User: The target is prophage pi2 protein 38 from Allobaculum stercoricanis: MTKDRLDKVLQAFDYPCAWGLFKTPQVPPYVIYDNGNSRNVYSDERILKTIDSFEIELYHNDYAERLKFENYLTQSGIIWQRFVSDTYISSEDVFQSIYEVVR

The starting nanobody, numbered sequentially, is: QVQLQESGGGLVQAGGSLRLSCAASGQTLSNYNTGWFRQAPGKEREFVALIRKITGSTYYADSVQGRFTISRDNAETTVYLQMNSLKPEDTAVYYCAAGRGGNFGYESAVDYWGQGTQVTVSS

The predicted pose of the binder on its target:
Amino acid sequence: MTKDRLDKVLQAFDYPCAWGLFKTPQVPPYVIYDNGNSRNVYSDERILKTIDSFEIELYHNDYAERLKFENYLTQSGIIWQRFVSDTYISSEDVFQSIYEVVR
Amino acid sequence: QVQLQESGGGLVQAGGSLRLSCAASGQTLSNYNTGWFRQAPGKEREFVALIRKITGSTYYADSVQGRFTISRDNAETTVYLQMNSLKPEDTAVYYCAAGRGGNFGYESAVDYWGQGTQVTVSS
Repeated sequence: MTKDRLDKVLQAFDYPCAWGLFKTPQVPPYVIYDNGNSRNVYSDERILKTIDSFEIELYHNDYAERLKFENYLTQSGIIWQRFVSDTYISSEDVFQSIYEVVR
Repeated sequence: QVQLQESGGGLVQAGGSLRLSCAASGQTLSNYNTGWFRQAPGKEREFVALIRKITGSTYYADSVQGRFTISRDNAETTVYLQMNSLKPEDTAVYYCAAGRGGNFGYESAVDYWGQGTQVTVSS
């Protein structure tokens, strides 16, 4: 997965999206994405390879909005893993779900 | 609850440097985007810099890009703002901020504020 391809996929969807941060405040649902964490695959105490990822943060009002987004990612051929589900953020009255996409 | 306390402000001549610190208590900052805002007299509080909670990616206002650097310690209890090549226009009260929302960069999305520290840059 390249950043250029991920940009095109996310920018084509119905929800506003930005790399890193928006220049204006957004009303949910909206998407922020960024470089994700890296992890090493070890063999016998040696690094066999490093796996880089993108992080996608979905801010949503309800399950239907999350499901719509996840179905879109799947239909677009994106292999994603949600590792944070529906964390409530009281200051914005919004739920946050966070995904990893391998580069 | 997170409590934030800034330090390191003061008077400095133009071209000089200062390093601000923001100490968190109550919780670590690992679940928060953290950053700095500033307010000059008679102006609205404006975004200066932020560091993203998970990746540590940094973002800056155009007015400070290349001169200021935000960082946080490995224990994620302190956020720093290194301010180099200071200008009189950088004179303001600097506020540490923390928040979890995606609109963090706007004061309406800030969950916790520090009390502020004065930075004065003389010509």

Advisor: All structures and effects on binding here are a model's predictions, presumably reasonable but not measured.

User: What happens with R to G at position 100 and G to E at position 102, in CDR3?

Advisor: R100 rests on target I89, and the G102 backbone hydrogen-bonds to target Y30 and E92. The calculation strongly disfavors the pair and finds no reliable pose. Lost packing or an acid beside E92 could be responsible. The starting design remains the incumbent.

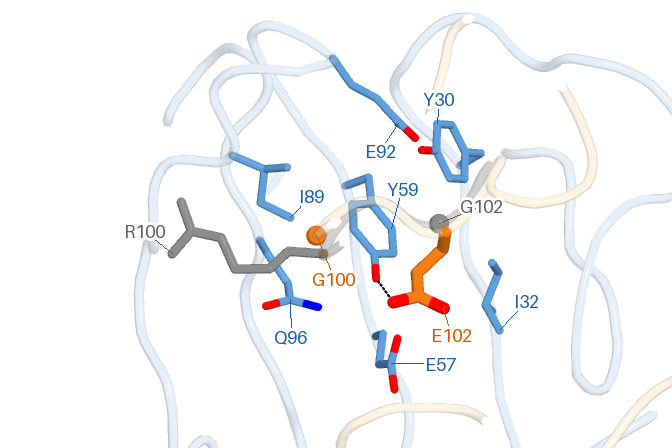
The swaps at 100 and 102 near target Y30, I89 and E92, with old side chains gray, new ones orange and target residues blue. In every panel, a dashed line is a polar contact in that particular model; some don't hold up in repeat predictions, and the text doesn't count them.

User: What about N to Y at position 103?

Advisor: This CDR3 asparagine packs against target P25 and hydrogen-bonds to Y30, E92 and the Q26 backbone. The swap is disfavored, leaving the pose uncertain. A bulky ring probably cannot reproduce the small amide's bonding network.

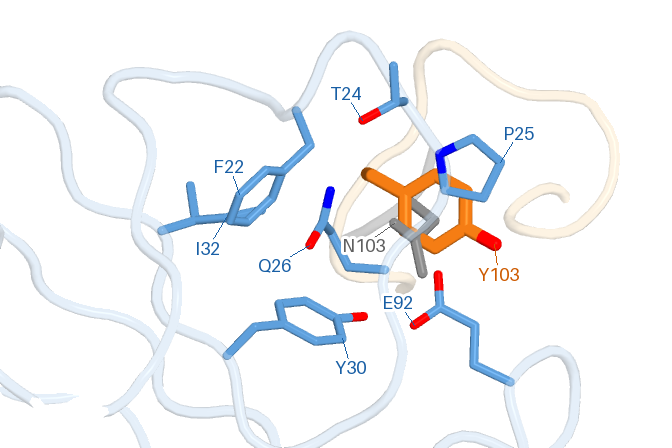
N to Y at position 103, near target P25, Q26, Y30 and E92.

User: And G to Y at position 101?

Advisor: G101, also in CDR3, only grazes target Y30, Y59, I89 and E92. The calculation heavily disfavors tyrosine, and no dependable pose emerges. The loop may need glycine's compactness or backbone freedom here.

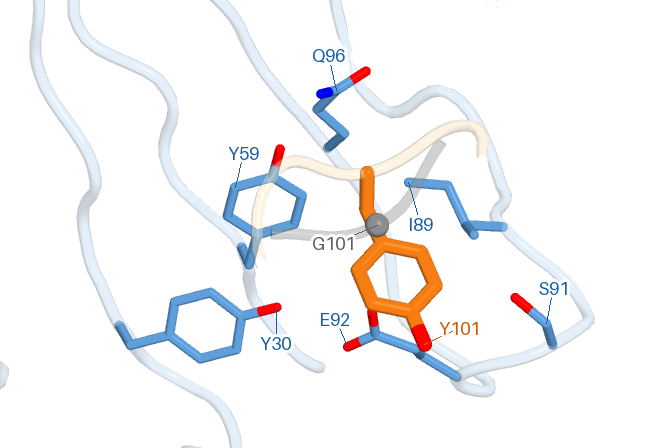
G to Y at position 101, overlaid on the incumbent's pose near target Y30, I89 and E92.

User: How do Y to N at position 59 and G to L at position 102 fare?

Advisor: The binder's Y59, in CDR2, lies against target G20 and L21 and hydrogen-bonds to D34, while G102 bonds through its backbone. This design is strongly disfavored, with no trustworthy pose. Removing the ring or crowding the glycine site could each explain it.

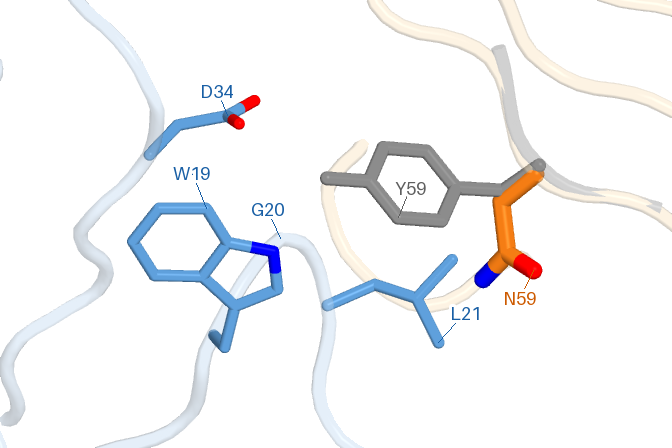
Y to N at position 59, overlaid on the incumbent's pose near target G20, L21 and D34.

User: Suppose S to Y at position 57 accompanies G to Y at position 101?

Advisor: S57, in CDR2, hydrogen-bonds to target D34, and G101 makes only glancing contact. The combination is heavily disfavored and has no settled pose. Tyrosine at 101 does that alone, so this says little about 57.

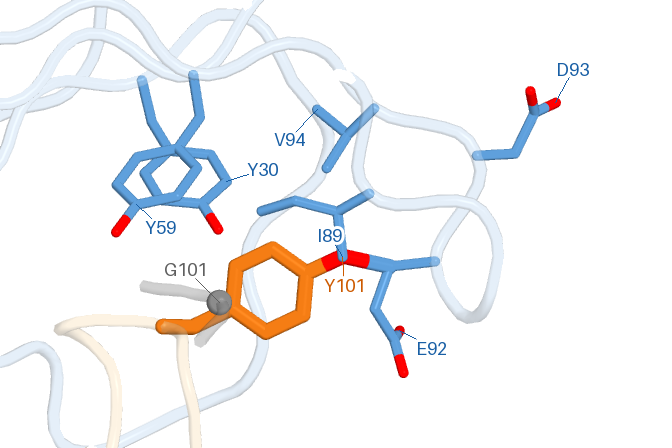
G to Y at position 101, near target Y30, Y59, I89 and E92.

User: What of L to T at position 50 with S to T at position 57?

Advisor: In CDR2, L50 packs against target L21, and S57 bonds to D34. The calculation disfavors the pair and cannot place the binder reliably. Threonine may cover L21 less well, or its branch may hinder the bond at 57.

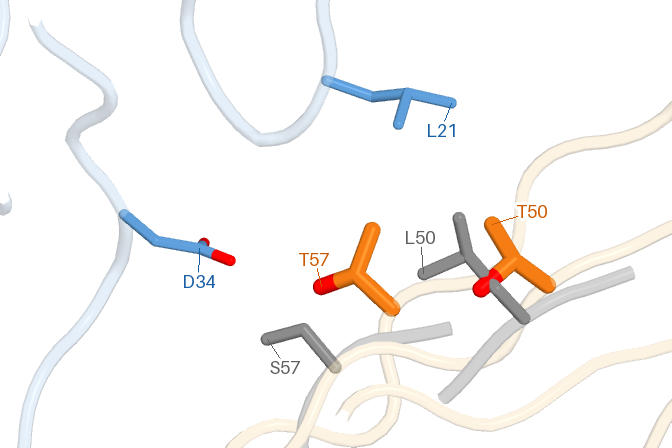
Threonines at 50 and 57, near target L21 and D34.

User: Next, S to E at position 108 and A to G at position 109?

Advisor: In CDR3, S108 has no consistent contact, and A109 leans on target E92. This design is favored by the calculation and becomes the incumbent. E108 merely brushes target P25 and E92, and G109 brushes E92. Such faint contacts do not explain the gain.

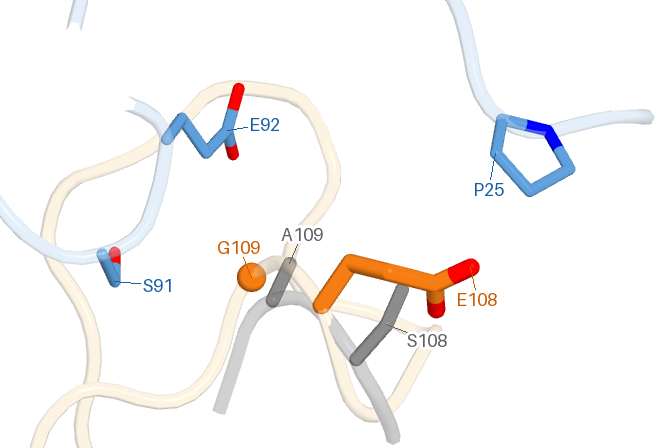
The swaps at 108 and 109, near target P25, S91 and E92.

User: How about S to H at position 57?

Advisor: The serine hydrogen-bonds to target D34. Histidine is disfavored. It keeps that bond and adds packing on target N35, but binder I54 loses contact with target E55. The larger side chain may displace CDR2.

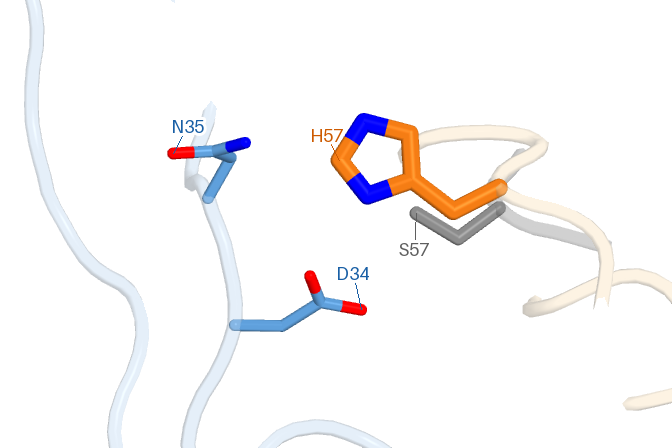
S to H at position 57, beside target D34 and N35.

User: And T to S at position 55 with N to Y at position 103?

Advisor: T55, in CDR2, rests on target D34, while N103 packs on P25 and bonds to Q26 and E92. The calculation strongly disfavors this design, whose pose is unresolved. Losing the asparagine's bonds probably contributes, as before; the serine's share is unclear.

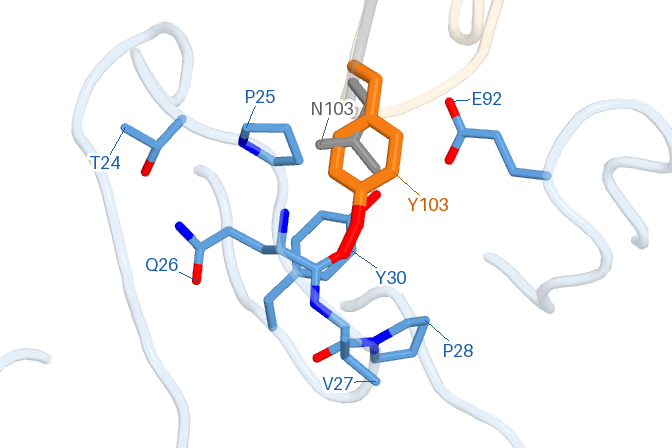
N to Y at position 103, near target P25, Q26 and E92.

User: What follows from I to F at position 54 and G to N at position 102?

Advisor: I54, in CDR2, packs against target E55, and the G102 backbone now bonds to target Y30 and Y59. The pair is heavily disfavored, without a credible pose. Position 102 may lack room for a side chain, though every swap there comes with another.

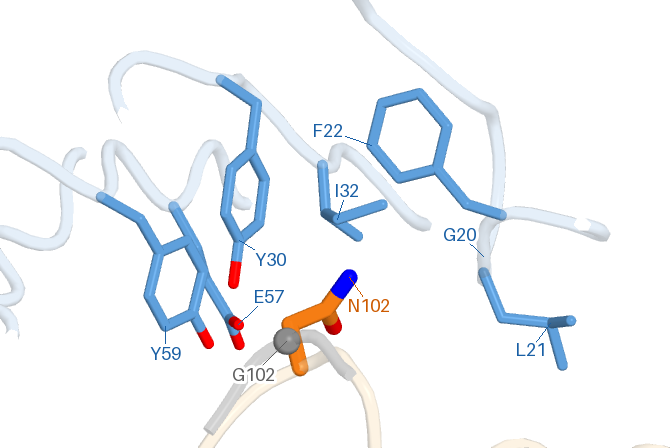
G to N at position 102, near target Y30, I32 and Y59.

User: Consider Y to E at position 59 with N to R at position 103.

Advisor: Binder Y59 covers target G20, and N103 engages P25, Q26 and E92. These swaps are strongly disfavored, and no convincing pose remains. Arginine could pair with E92 but may be too long, while glutamate removes a ring and brings charge near target D34.

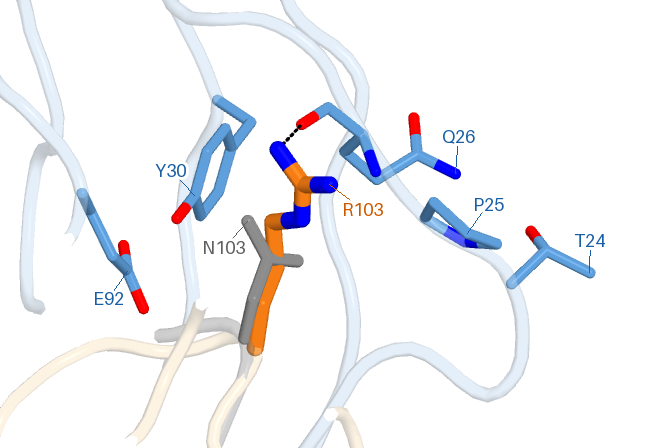
N to R at position 103, near target P25, Q26 and E92.

User: What about R to Y at position 100 and Y to K at position 106?

Advisor: R100 packs on target I89 and bonds to Y88 and Q96. Y106, in CDR3, packs on target T24 and P25 and bonds to the backbone of F22, K23 and T24. The calculation disfavors this design. Y100 keeps only the I89 contact; K106 packs on K23 and P25 but bonds only to K23. The lost hydrogen bonds probably outweigh new packing between binder F47 and target L21.

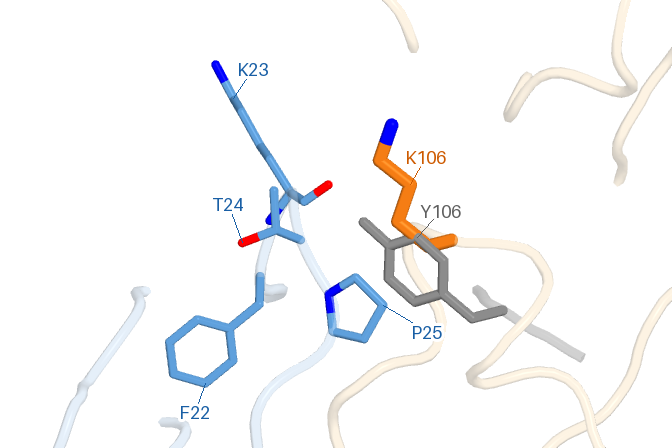
Y to K at position 106, beside target F22 through P25.

User: How do K to A at position 53 and V to Y at position 110 do?

Advisor: K53, in CDR2, skims target E57, Q96 and I98; V110, in CDR3, skims S91. The pair is favored, giving a new incumbent. A53 makes no lasting contact, and Y110 still only skims S91. Elsewhere, binder F104 gains packing on target L21 and I32, and the E108 backbone bonds to S91, while binder R52 loses G20 and D34, and Y106 loses F22. The benefit may come indirectly from shifted loops, and neither swap can be credited alone.

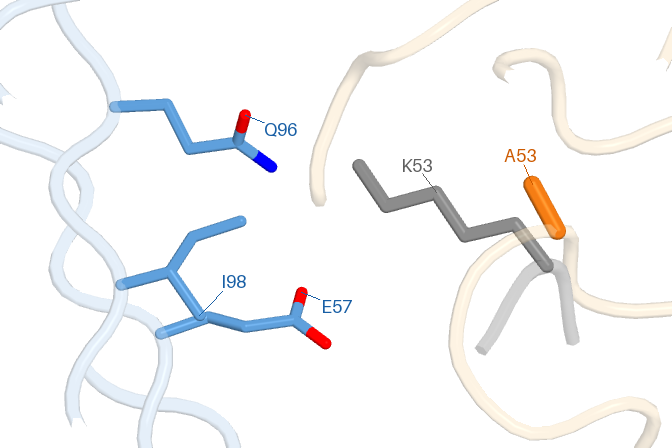
K to A at position 53, near target E57, Q96 and I98.

User: And G to L at position 105?

Advisor: This CDR3 glycine has no regular target contact. The calculation favors leucine, and this design takes over as incumbent. L105 packs against target L21, although binder Y59 leaves G20 and F104 leaves I32. Burying two greasy side chains together plausibly outweighs those losses.

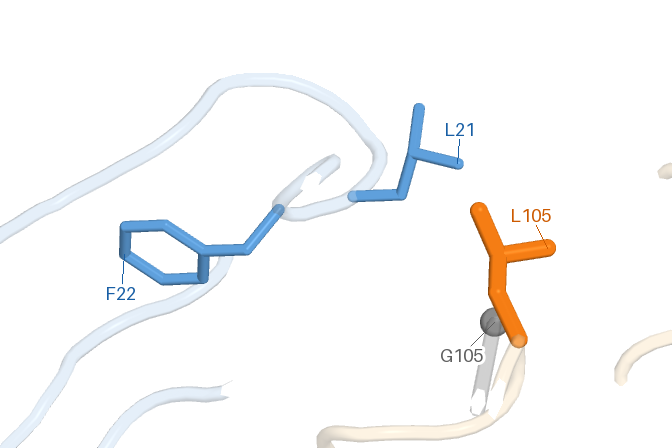
G to L at position 105, beside target L21 and F22.

User: What happens with R to H at position 52 and T to N at position 55?

Advisor: R52, in CDR2, forms a salt bridge with target E57, and T55 rests on D34. The design is disfavored. H52 hardly reaches E57, while N55 hydrogen-bonds to D34 and the N35 backbone. Binder R100 gains a bond to target Y59, and D111 loses packing on S91. Shorter and mostly neutral, histidine probably costs more than the new bonds repay.

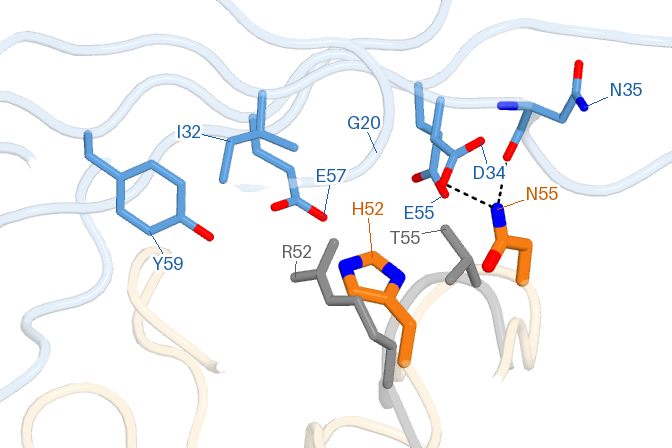
The swaps at 52 and 55, near target D34, N35 and E57.

User: What of G to A at position 101 with F to L at position 104?

Advisor: G101 grazes target Y59, I89 and E92, and F104 packs on L21. The calculation disfavors the pair. A101 packs on E92, but L104 loses steady contact. Binder R52 and R100 gain polar contacts, yet I54 leaves target E57 and I98, and G102 loses its E92 bond. Even a methyl may disturb this turn, though the missing ring could equally be responsible.

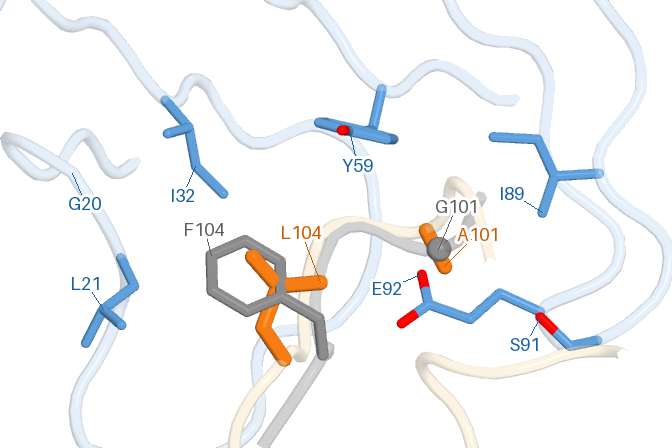
The swaps at 101 and 104, near target L21, I89 and E92.

User: And G to M at position 101 with E to H at position 108?

Advisor: G101 lightly touches the same target residues, and the E108 backbone bonds to target S91. This design is strongly disfavored, with no reliable pose. Crowding at 101 would fit the earlier results, but histidine's effect is not separable.

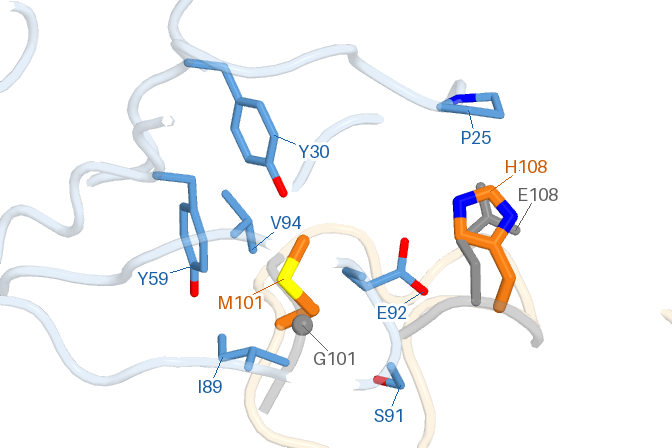
The swaps at 101 and 108, near target I89, S91 and E92.

User: Which design comes out best, and what does this target want?

Advisor: The best carries A53, L105, E108, G109 and Y110. The calculation strongly favors it over the start and gives it a confident interface: QVQLQESGGGLVQAGGSLRLSCAASGQTLSNYNTGWFRQAPGKEREFVALIRAITGSTYYADSVQGRFTISRDNAETTVYLQMNSLKPEDTAVYYCAAGRGGNFLYEEGYDYWGQGTQVTVSS

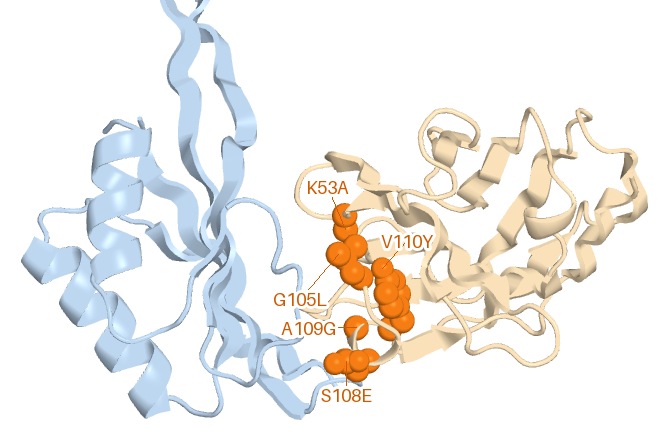
The final complex, with the target pale blue, the binder pale orange and changed side chains as orange spheres.

The predictions favor a compact CDR3 turn: glycines at 101 and 102, with the 102 backbone bonding to target Y30 and E92, then asparagine at 103 bonding to Q26 and E92. Around it, binder R100 packs on target I89, Y106 lies along K23 to P25, and D111 bonds to S90 and S91.

They also favor hydrophobic cover for target L21, from binder Y59, F104 and L105, with leucine at 105 the only gain traced to a single swap. Facing the acidic strands, they favor arginine at 52 for target E57, isoleucine at 54 against E55, E57 and I98, and small polar residues at 55 and 57.

They argue against bulk at 57 and 101 to 103, and against giving up the arginine at 52 or the rings at 59, 104 and 106, although much of that evidence comes from paired swaps.